Sequence variants of a minibinder against the ribonuclease P protein component from Rhodobacterales

Target sequence: MTPPPDDPAPMRADASPAASSCPLPRIETLRRRPDFLAAARADKQGTASMLVQARPRADGTSTVRVGFTCSKKIGNAVTRNRAKRRLRAAAREVLSVHARPGLDYVLIGKPGATVTRPFDALTGDLRQALDRLHGRMNGRR

Starting sequence of the 67-residue minibinder: QGRYSEFEDDANREEIEWYIEHQAEIYKELGINILIFRRPDGSIVRVNFSIEGDKVIVEYEELPAEQ

Here is the predicted structure of the unmutated complex.
């Protein structure tokens, strides 16, 4: 029995997936302070419920990363945790379809509105922010 | 002049001051002391700020929309 030379590594992300669905971009959590610093210098779009930062990494990778911040002024720990959960849920719903490969996003909760807006409005705010940010990156909408 | 960050937001002044306080450590580390808010109508709010201890001191300049 021949030892199987396993298939070559798919490091070439080119291994285009089977048809039925191109894989969604991998979405990782942004964790490192230098990455948050870089996103803070990048383009930003405010909405009623959140501020969204978007940074093209230009590092040849296609991974999407998303970070979340809420200030202590948003409320007590329970309120901050709820705000972060709502932002994560909105990001999961919206970025899976609307993110661009190779970008870092940071969602920043706003006092009051991040927790109190209906969830559909929260996701709508995020979609609108992405449309404007991505439009500016293209040089138009 | 200073180092600056710009973005599009129709934020009122209370939201701007909250944002500066939220980002204070990052802006201090990056050396950013000017924010430029582009409004949807094309007008600009330039905010010069400094952080003195736990206070944020802000100076606003409203500029009309460019042609």
């Amino acid at each position: 029995m021949t030892p199987p030379p396993d298939d070559p590594a798919p490091m070439r992300a080119d291994a285009s997936p089977a048809a039925s669905s191109c894989p969604l971009p991998r979405i990782e959590t942004l964790r490192r302070r230098p990455d948050f610093l870089a996103a803070a210098r990048a383009d930003k779009q405010g909405t009623a419920s959140m501020l969204v930062q978007a940074r093209p990494r230009a590092d040849g990778t296609s991974t999407v990363r998303v970070g979340f911040t809420c200030s202590k002024k948003i409320g007590n720990a329970v309120t901050r945790n709820r705000a972060k959960r709502r932002l994560r849920a909105a990001a999961r719903e919206v970025l899976s379809v609307h993110a661009r490969p190779g970008l870092d996003y940071v969602l920043i909760g706003k006092p009051g509105a991040t927790v109190t807006r209906p969830f559909d409005a929260l996701t709508g705010d995020l979609r609108q922010a992405l449309d404007r940010l991505h439009g500016r990156m293209n040089g138009r909408r | 002049q200073g180092r600056y960050s710009e973005f599009e937001d129709d934020a009122n002044r209370e939201e701007i001051e909250w944002y500066i306080e939220h980002q204070a450590e990052i802006y201090k580390e990056l050396g950013i002391n000017i924010l430029i808010f582009r409004r949807p109508d094309g007008s600009i709010v330039r905010v010069n700020f400094s952080i003195e201890g736990d206070k944020v001191i802000v100076e606003y300049e409203e500029l009309p929309a460019e042609q």

The target is the protein subunit of ribonuclease P, the enzyme that trims the 5′ leader from precursor tRNA. The site considered here includes strand residues D43 to G46, L51, Q53, T69, I108 and G109, helical residues R33, L37, A40, R41, K73 and R136, and loop residues such as S71, K110 and P111. It is rich in basic side chains, with hydrophobic and small polar residues among them.

All structures and effects on binding described here are computed with a model, and none has been measured. Each variant carries one mutation and is compared with the template, the best design up to that point. The first template is the starting design, which the model cannot place on the target with confidence.

Mutating E to Y at position 8, in the binder's first strand, has a positive predicted effect. The complex now has a defined arrangement, in which Y8 lies against target Q45 and R136, makes a backbone hydrogen bond to Q45, and pairs its main chain with that of target G46. Glutamate has the same backbone groups, so the likely advantage is the aromatic ring, whose broad face can rest on long polar side chains and steady the strand. This variant becomes the template.

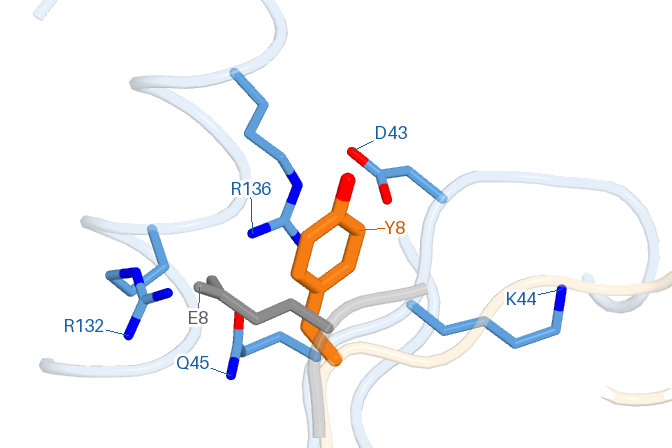
E to Y at binder position 8, with the old side chain in gray, the new one in orange, and target D43, K44, Q45, R132 and R136 in blue. In every panel, a dashed line is a polar contact in that particular model; the text follows the consensus of the predictions, so the two can differ.

With H to R at position 22, in the first helix, the design is expected to be a much weaker binder. In the template, H22 hydrogen-bonds to target T69 and sits against T69, C70 and S71, whereas the variant has no reliable placement. Arginine is probably too long for this niche, and it brings a positive charge to an already basic surface. H22 is kept.

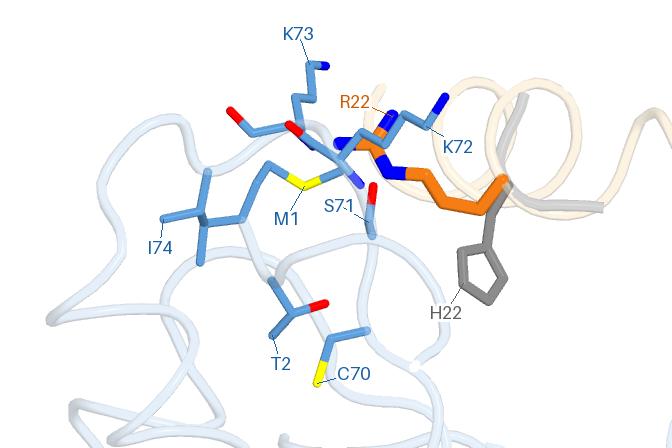
H to R at position 22, overlaid on the template's pose, with target residues including C70, S71, K72, K73 and I74.

The mutation E to L at position 6, in the first strand, is expected to hurt. Either residue only grazes target K44. Elsewhere, binder E15 gains a salt bridge with target K110 and binder W18 comes to rest on the same lysine, so the contacts do not explain the decline. The template is unchanged.

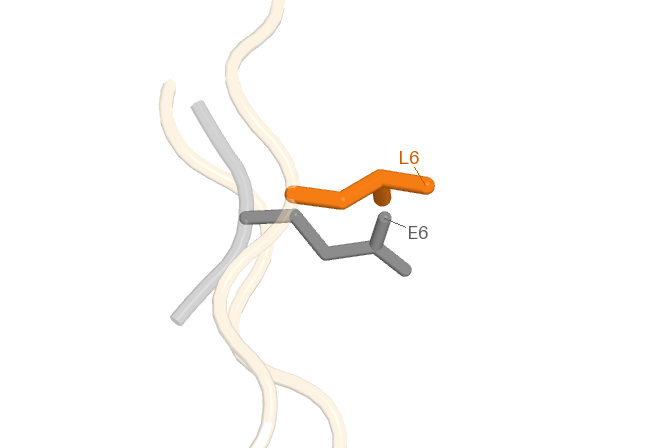
E to L at position 6 of the binder.

Changing L to E at position 30, in the first helix, gives a poorer predicted binder. L30 lies against target R41, and with glutamate the model no longer settles on a binding mode. An acid beside an arginine may look attractive, but arginine also has a hydrocarbon stem, and leucine's nonpolar contact with it may be worth more here than a possible salt bridge. L30 stays.

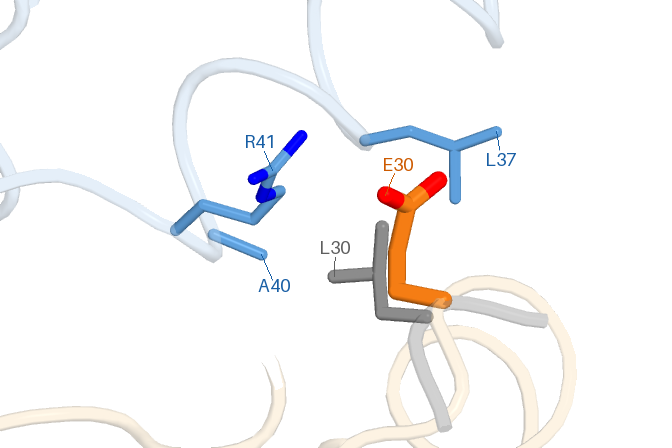
L to E at position 30, with target L37, A40 and R41.

For E to P at position 29, in the same helix, the predicted effect is negative. E29 forms a salt bridge with target R33 and leans on target L37, while proline hardly reaches either. New contacts from binder W18 to target K110 and from binder E25 to target R33 do not compensate. Proline lacks the amide hydrogen needed for helical hydrogen bonding, so it may distort the helix as well as loosen the contact with L37. The mutation is not kept.

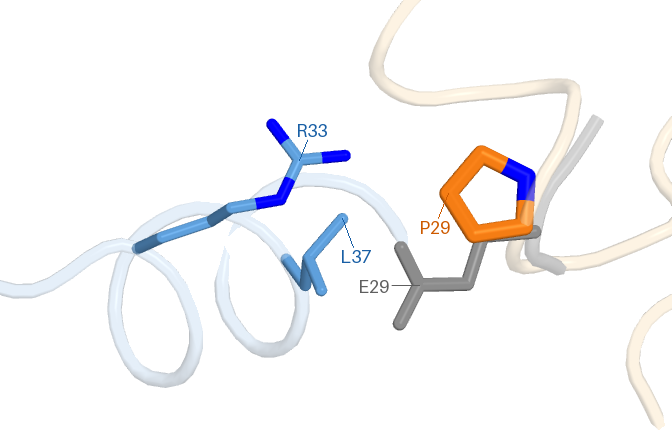
E to P at position 29, with target R33 and L37.

The variant with Y to D at position 8 is expected to be a weaker binder. Tyrosine's packing against target Q45 and R136 and its backbone pairing with target G46 give way to an uncertain placement. Like the original glutamate, aspartate offers a charge complementary to R136, but this apparently cannot replace the surface of a ring. Y8 is retained.

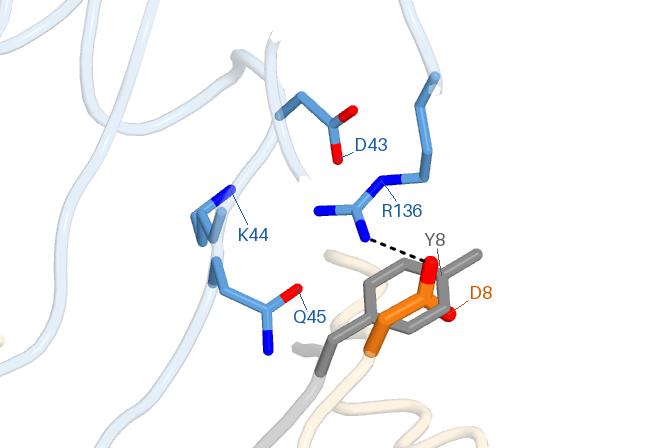
Y to D at position 8, with target D43, K44, Q45 and R136.

Mutating E to R at position 29 leaves predicted binding about the same. The salt bridge with target R33 disappears, but arginine still rests against target L37. Tolerance of a charge reversal suggests that this salt bridge contributes little, and that proline's cost lies more in helix geometry or lost packing. The template keeps E29.

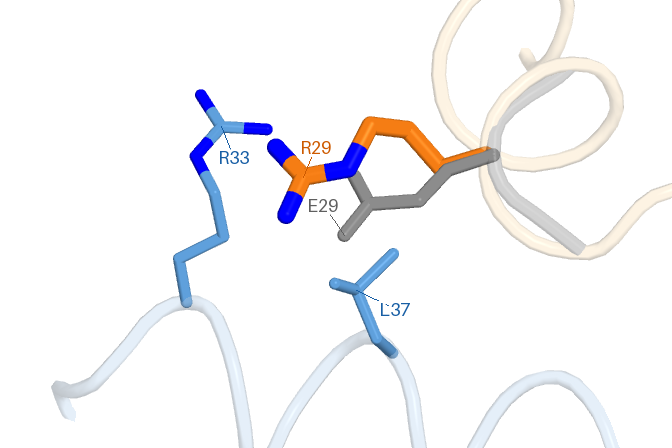
E to R at position 29, with target R33 and L37.

The mutation Y to K at position 19, in the first helix, is expected to hurt severely. Y19 contacts target L51 and hydrogen-bonds to target K110, and the lysine variant cannot be positioned reliably. Lysine offers no ring to cover the leucine and would put a like charge near K110, and either could contribute. Y19 stays.

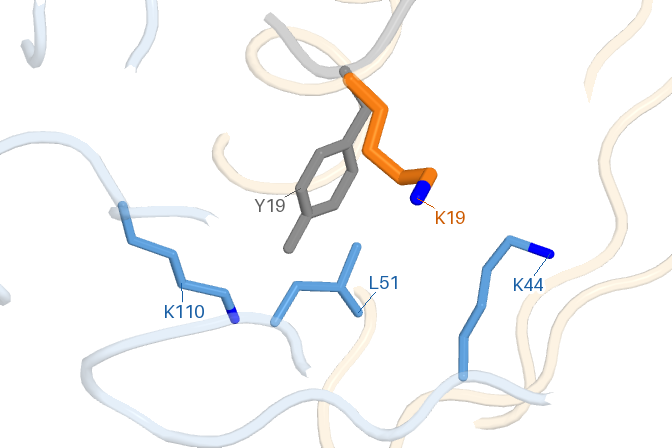
Y to K at position 19, overlaid on the template's pose, with target K44, L51 and K110.

With Y to I at position 8, the design is a poorer predicted binder. The defined contacts of Y8 with target Q45, G46 and R136 are again replaced by an unresolved complex. Isoleucine is hydrophobic and well suited to strands, so those properties alone seem insufficient. Of the four residues seen here, only tyrosine supports a defined complex, plausibly through its reach and flat shape, and it remains in the template.

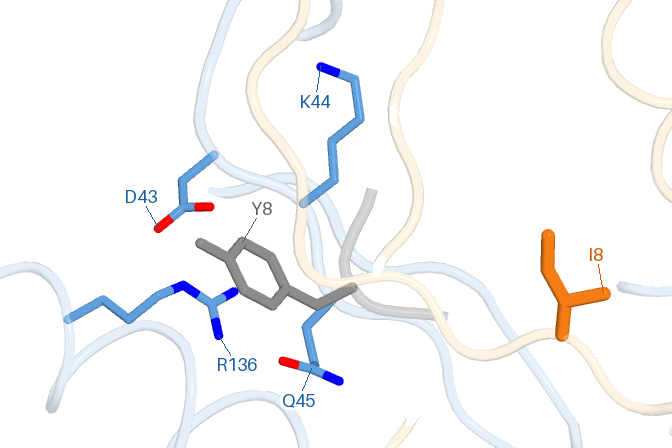
Y to I at position 8, overlaid on the template's pose, with target D43, K44, Q45 and R136.

Changing F to V at position 7, in the first strand, has a strongly positive predicted effect. F7 touches target K44 and L51, whereas valine keeps only the K44 contact. Binder W18 also gains packing against target K110, although the same contact appears in two poorer variants and is unlikely to explain the gain alone. One interpretation is that the smaller, β-branched valine favors the strand conformation and relieves crowding at the interface. The variant is the new template, carrying V7 and Y8.

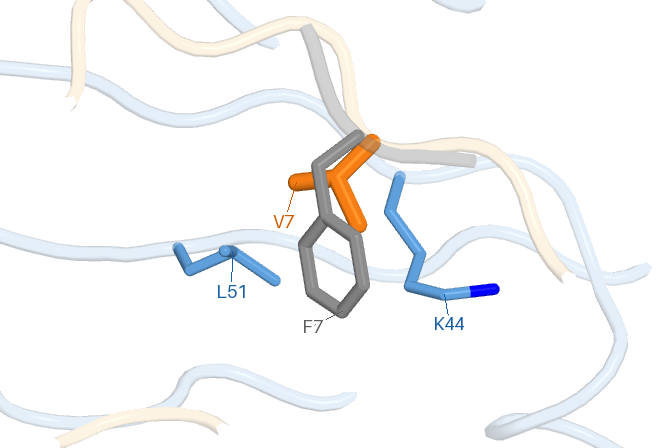
F to V at position 7, with target K44 and L51.

The variant with W to V at position 18, in the first helix, is a far poorer predicted binder. W18 hydrogen-bonds to target S71 and spreads across target S71, K73, I108, K110 and P111. With valine, no convincing complex emerges. Valine can neither span that surface nor donate a side-chain hydrogen bond, and it is less favorable in a helix, which together probably account for the loss. W18 is retained.

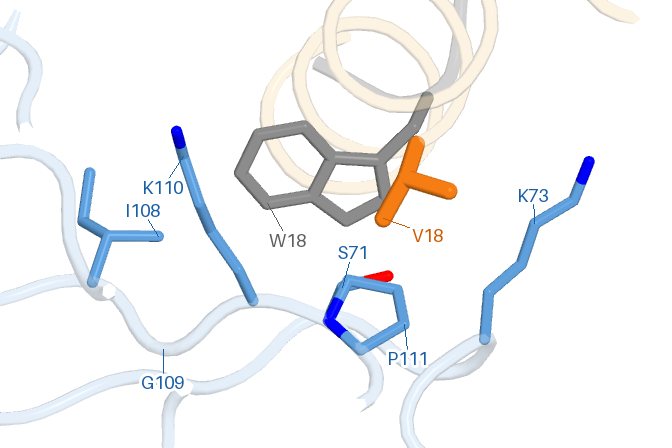
W to V at position 18, with target S71, K73, I108, G109, K110 and P111.

For E to A at position 25, also in the first helix, the predicted effect is neutral. Both residues make only glancing contact with target R33, and the loss of packing between binder H22 and target I108 carries no evident cost. The position appears peripheral, so a small, helix-compatible residue serves about equally well. The template keeps E25.

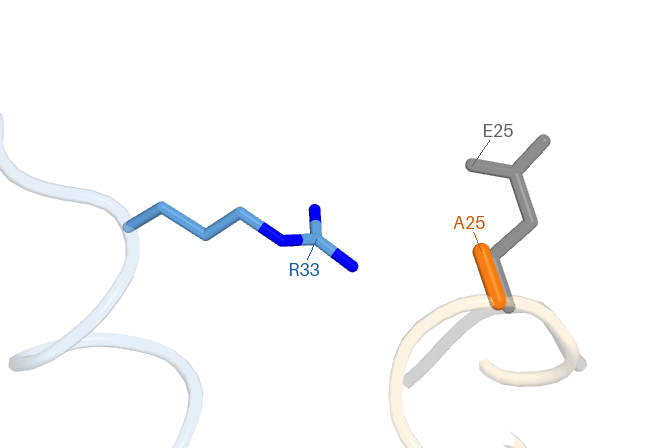
E to A at position 25, with target R33.

Mutating V to M at position 58, in the fourth strand, is expected to help. Neither residue has a persistent contact with the target, but the interface shifts elsewhere. Binder E6 gains a backbone hydrogen bond to target K44, binder E15 a salt bridge with target K110, and binder Y19 a hydrogen bond to target Q53. Packing is lost between binder Y8 and target Q45, and between binder H22 and target I108. The effect is presumably indirect, with the longer methionine perhaps adjusting how the binder's helix sits on its own sheet. M58 is carried forward in the template.

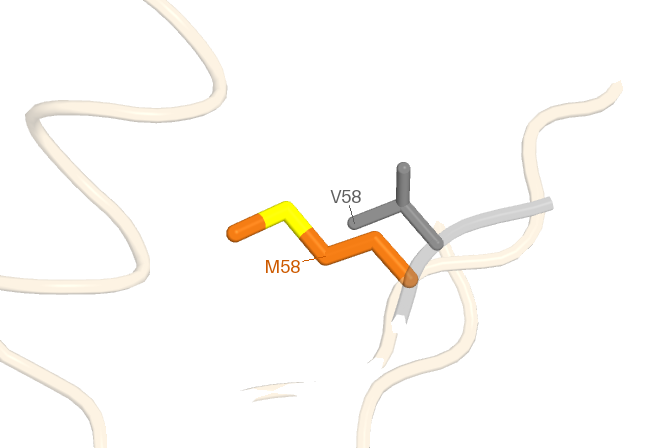
V to M at position 58 of the binder.

With E to A at position 15, in the first helix, predicted binding is essentially unchanged. The salt bridge from E15 to target K110 is removed, and alanine makes no lasting contact in its place. The bridge thus seems dispensable and is unlikely to be the main reason for the benefit of M58. Exposed ion pairs often add little, because both partners are already well solvated by water. E15 stays in the template.

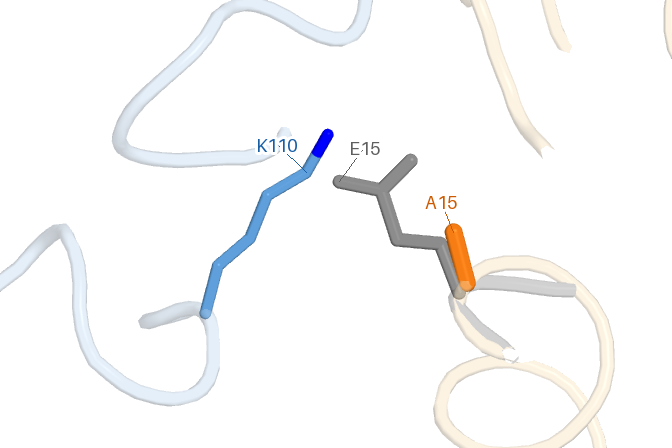
E to A at position 15, with target K110.

The mutation Q to D at position 1, in the loop at the binder's N terminus, is expected neither to help nor to hurt. Q1 just brushes target R41, and aspartate has no stable partner on the target. Extra negative charge at a probably mobile end appears to offer nothing, even near a basic surface. Q1 is kept.

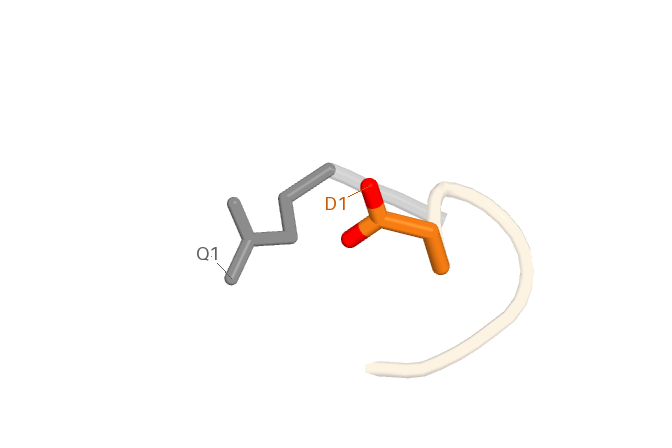
Q to D at position 1, with the template overlaid on the variant's pose.

Changing Y to L at position 19 is expected to give a much weaker binder. In the current template, Y19 lies against target L51 and hydrogen-bonds to target Q53, while the leucine variant has no well-defined position on the target. Since both leucine and lysine fare badly, charge repulsion cannot be the whole explanation at this position. The shared loss is an aromatic ring tipped with a hydroxyl, which probably matters because it can pack and reach a polar partner at once. Y19 is retained.

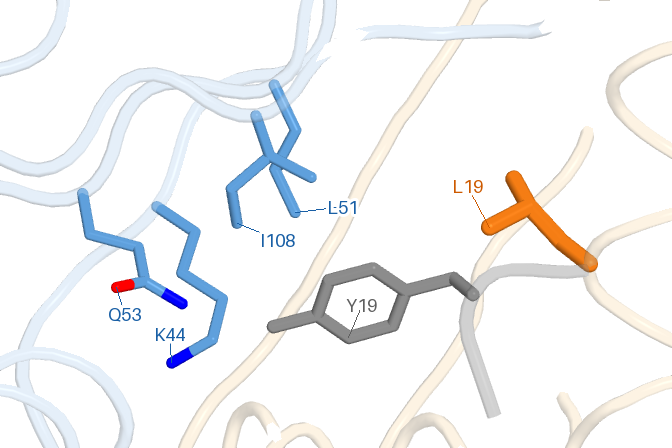
Y to L at position 19, with target K44, L51, Q53 and I108.

For S to Y at position 5, in the first strand, the predicted effect is strongly negative. S5 hydrogen-bonds to target K44. Tyrosine instead hydrogen-bonds to target R41 and lies against it, and the backbone hydrogen bond from binder E6 to K44 is lost. The bulky ring may push this end of the strand away from its partner, at a cost that the new contacts do not repay. S5 stays.

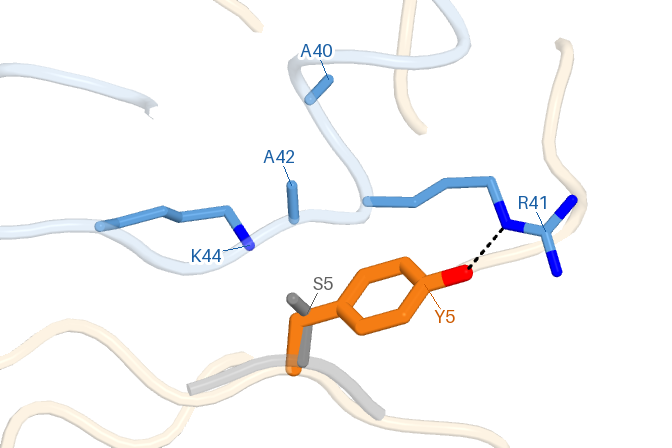
S to Y at position 5, with target A40, R41, A42 and K44.

The best design overall combines E to Y at position 8, F to V at position 7 and V to M at position 58. It is a far better predicted binder than the starting design, and its interface is modelled with confidence.

Final sequence: QGRYSEVYDDANREEIEWYIEHQAEIYKELGINILIFRRPDGSIVRVNFSIEGDKVIMEYEELPAEQ

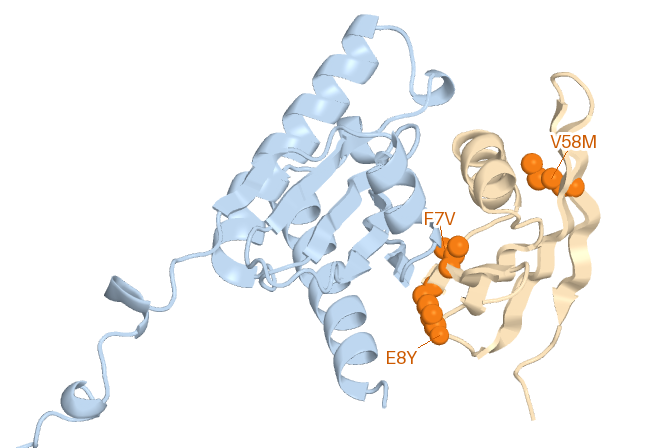
The whole final complex, with the target in pale blue, the binder in pale orange, and the side chains that differ from the start as orange spheres.

The predictions favor a binder that meets this target with a strand and a helix. Along the binder's first strand, they favor a small hydrogen-bonding serine at position 5 and a compact valine at position 7, both against target K44, and tyrosine at position 8, which pairs with the backbone of target K44 and G46 and rests on target R136. Glutamate is preferred to leucine at position 6, for reasons the contacts leave unclear. Along the first helix, they favor ring-bearing side chains that both pack and hydrogen-bond: W18 at target S71 and I108 to P111, Y19 at target L51 and Q53, and H22 at target T69 and S71. Nonpolar L30 covers target L37 and R41, and M58 appears to assist from outside the interface.

The final model also pairs binder D9 with target K110 and binder E21 with target K73, and places binder I26 and Y27 against target L37 and A40, respectively, but no variant tests these positions. Among the charges that are tested, those at binder positions 1, 15, 25 and 29 matter little to predicted binding. The predictions disfavor replacing the rings at positions 8, 18, 19 and 22 with the charged or aliphatic residues tried, placing a large aromatic residue at position 5 or 7, putting proline into the helix at position 29, and trading the leucine at position 30 for an acid.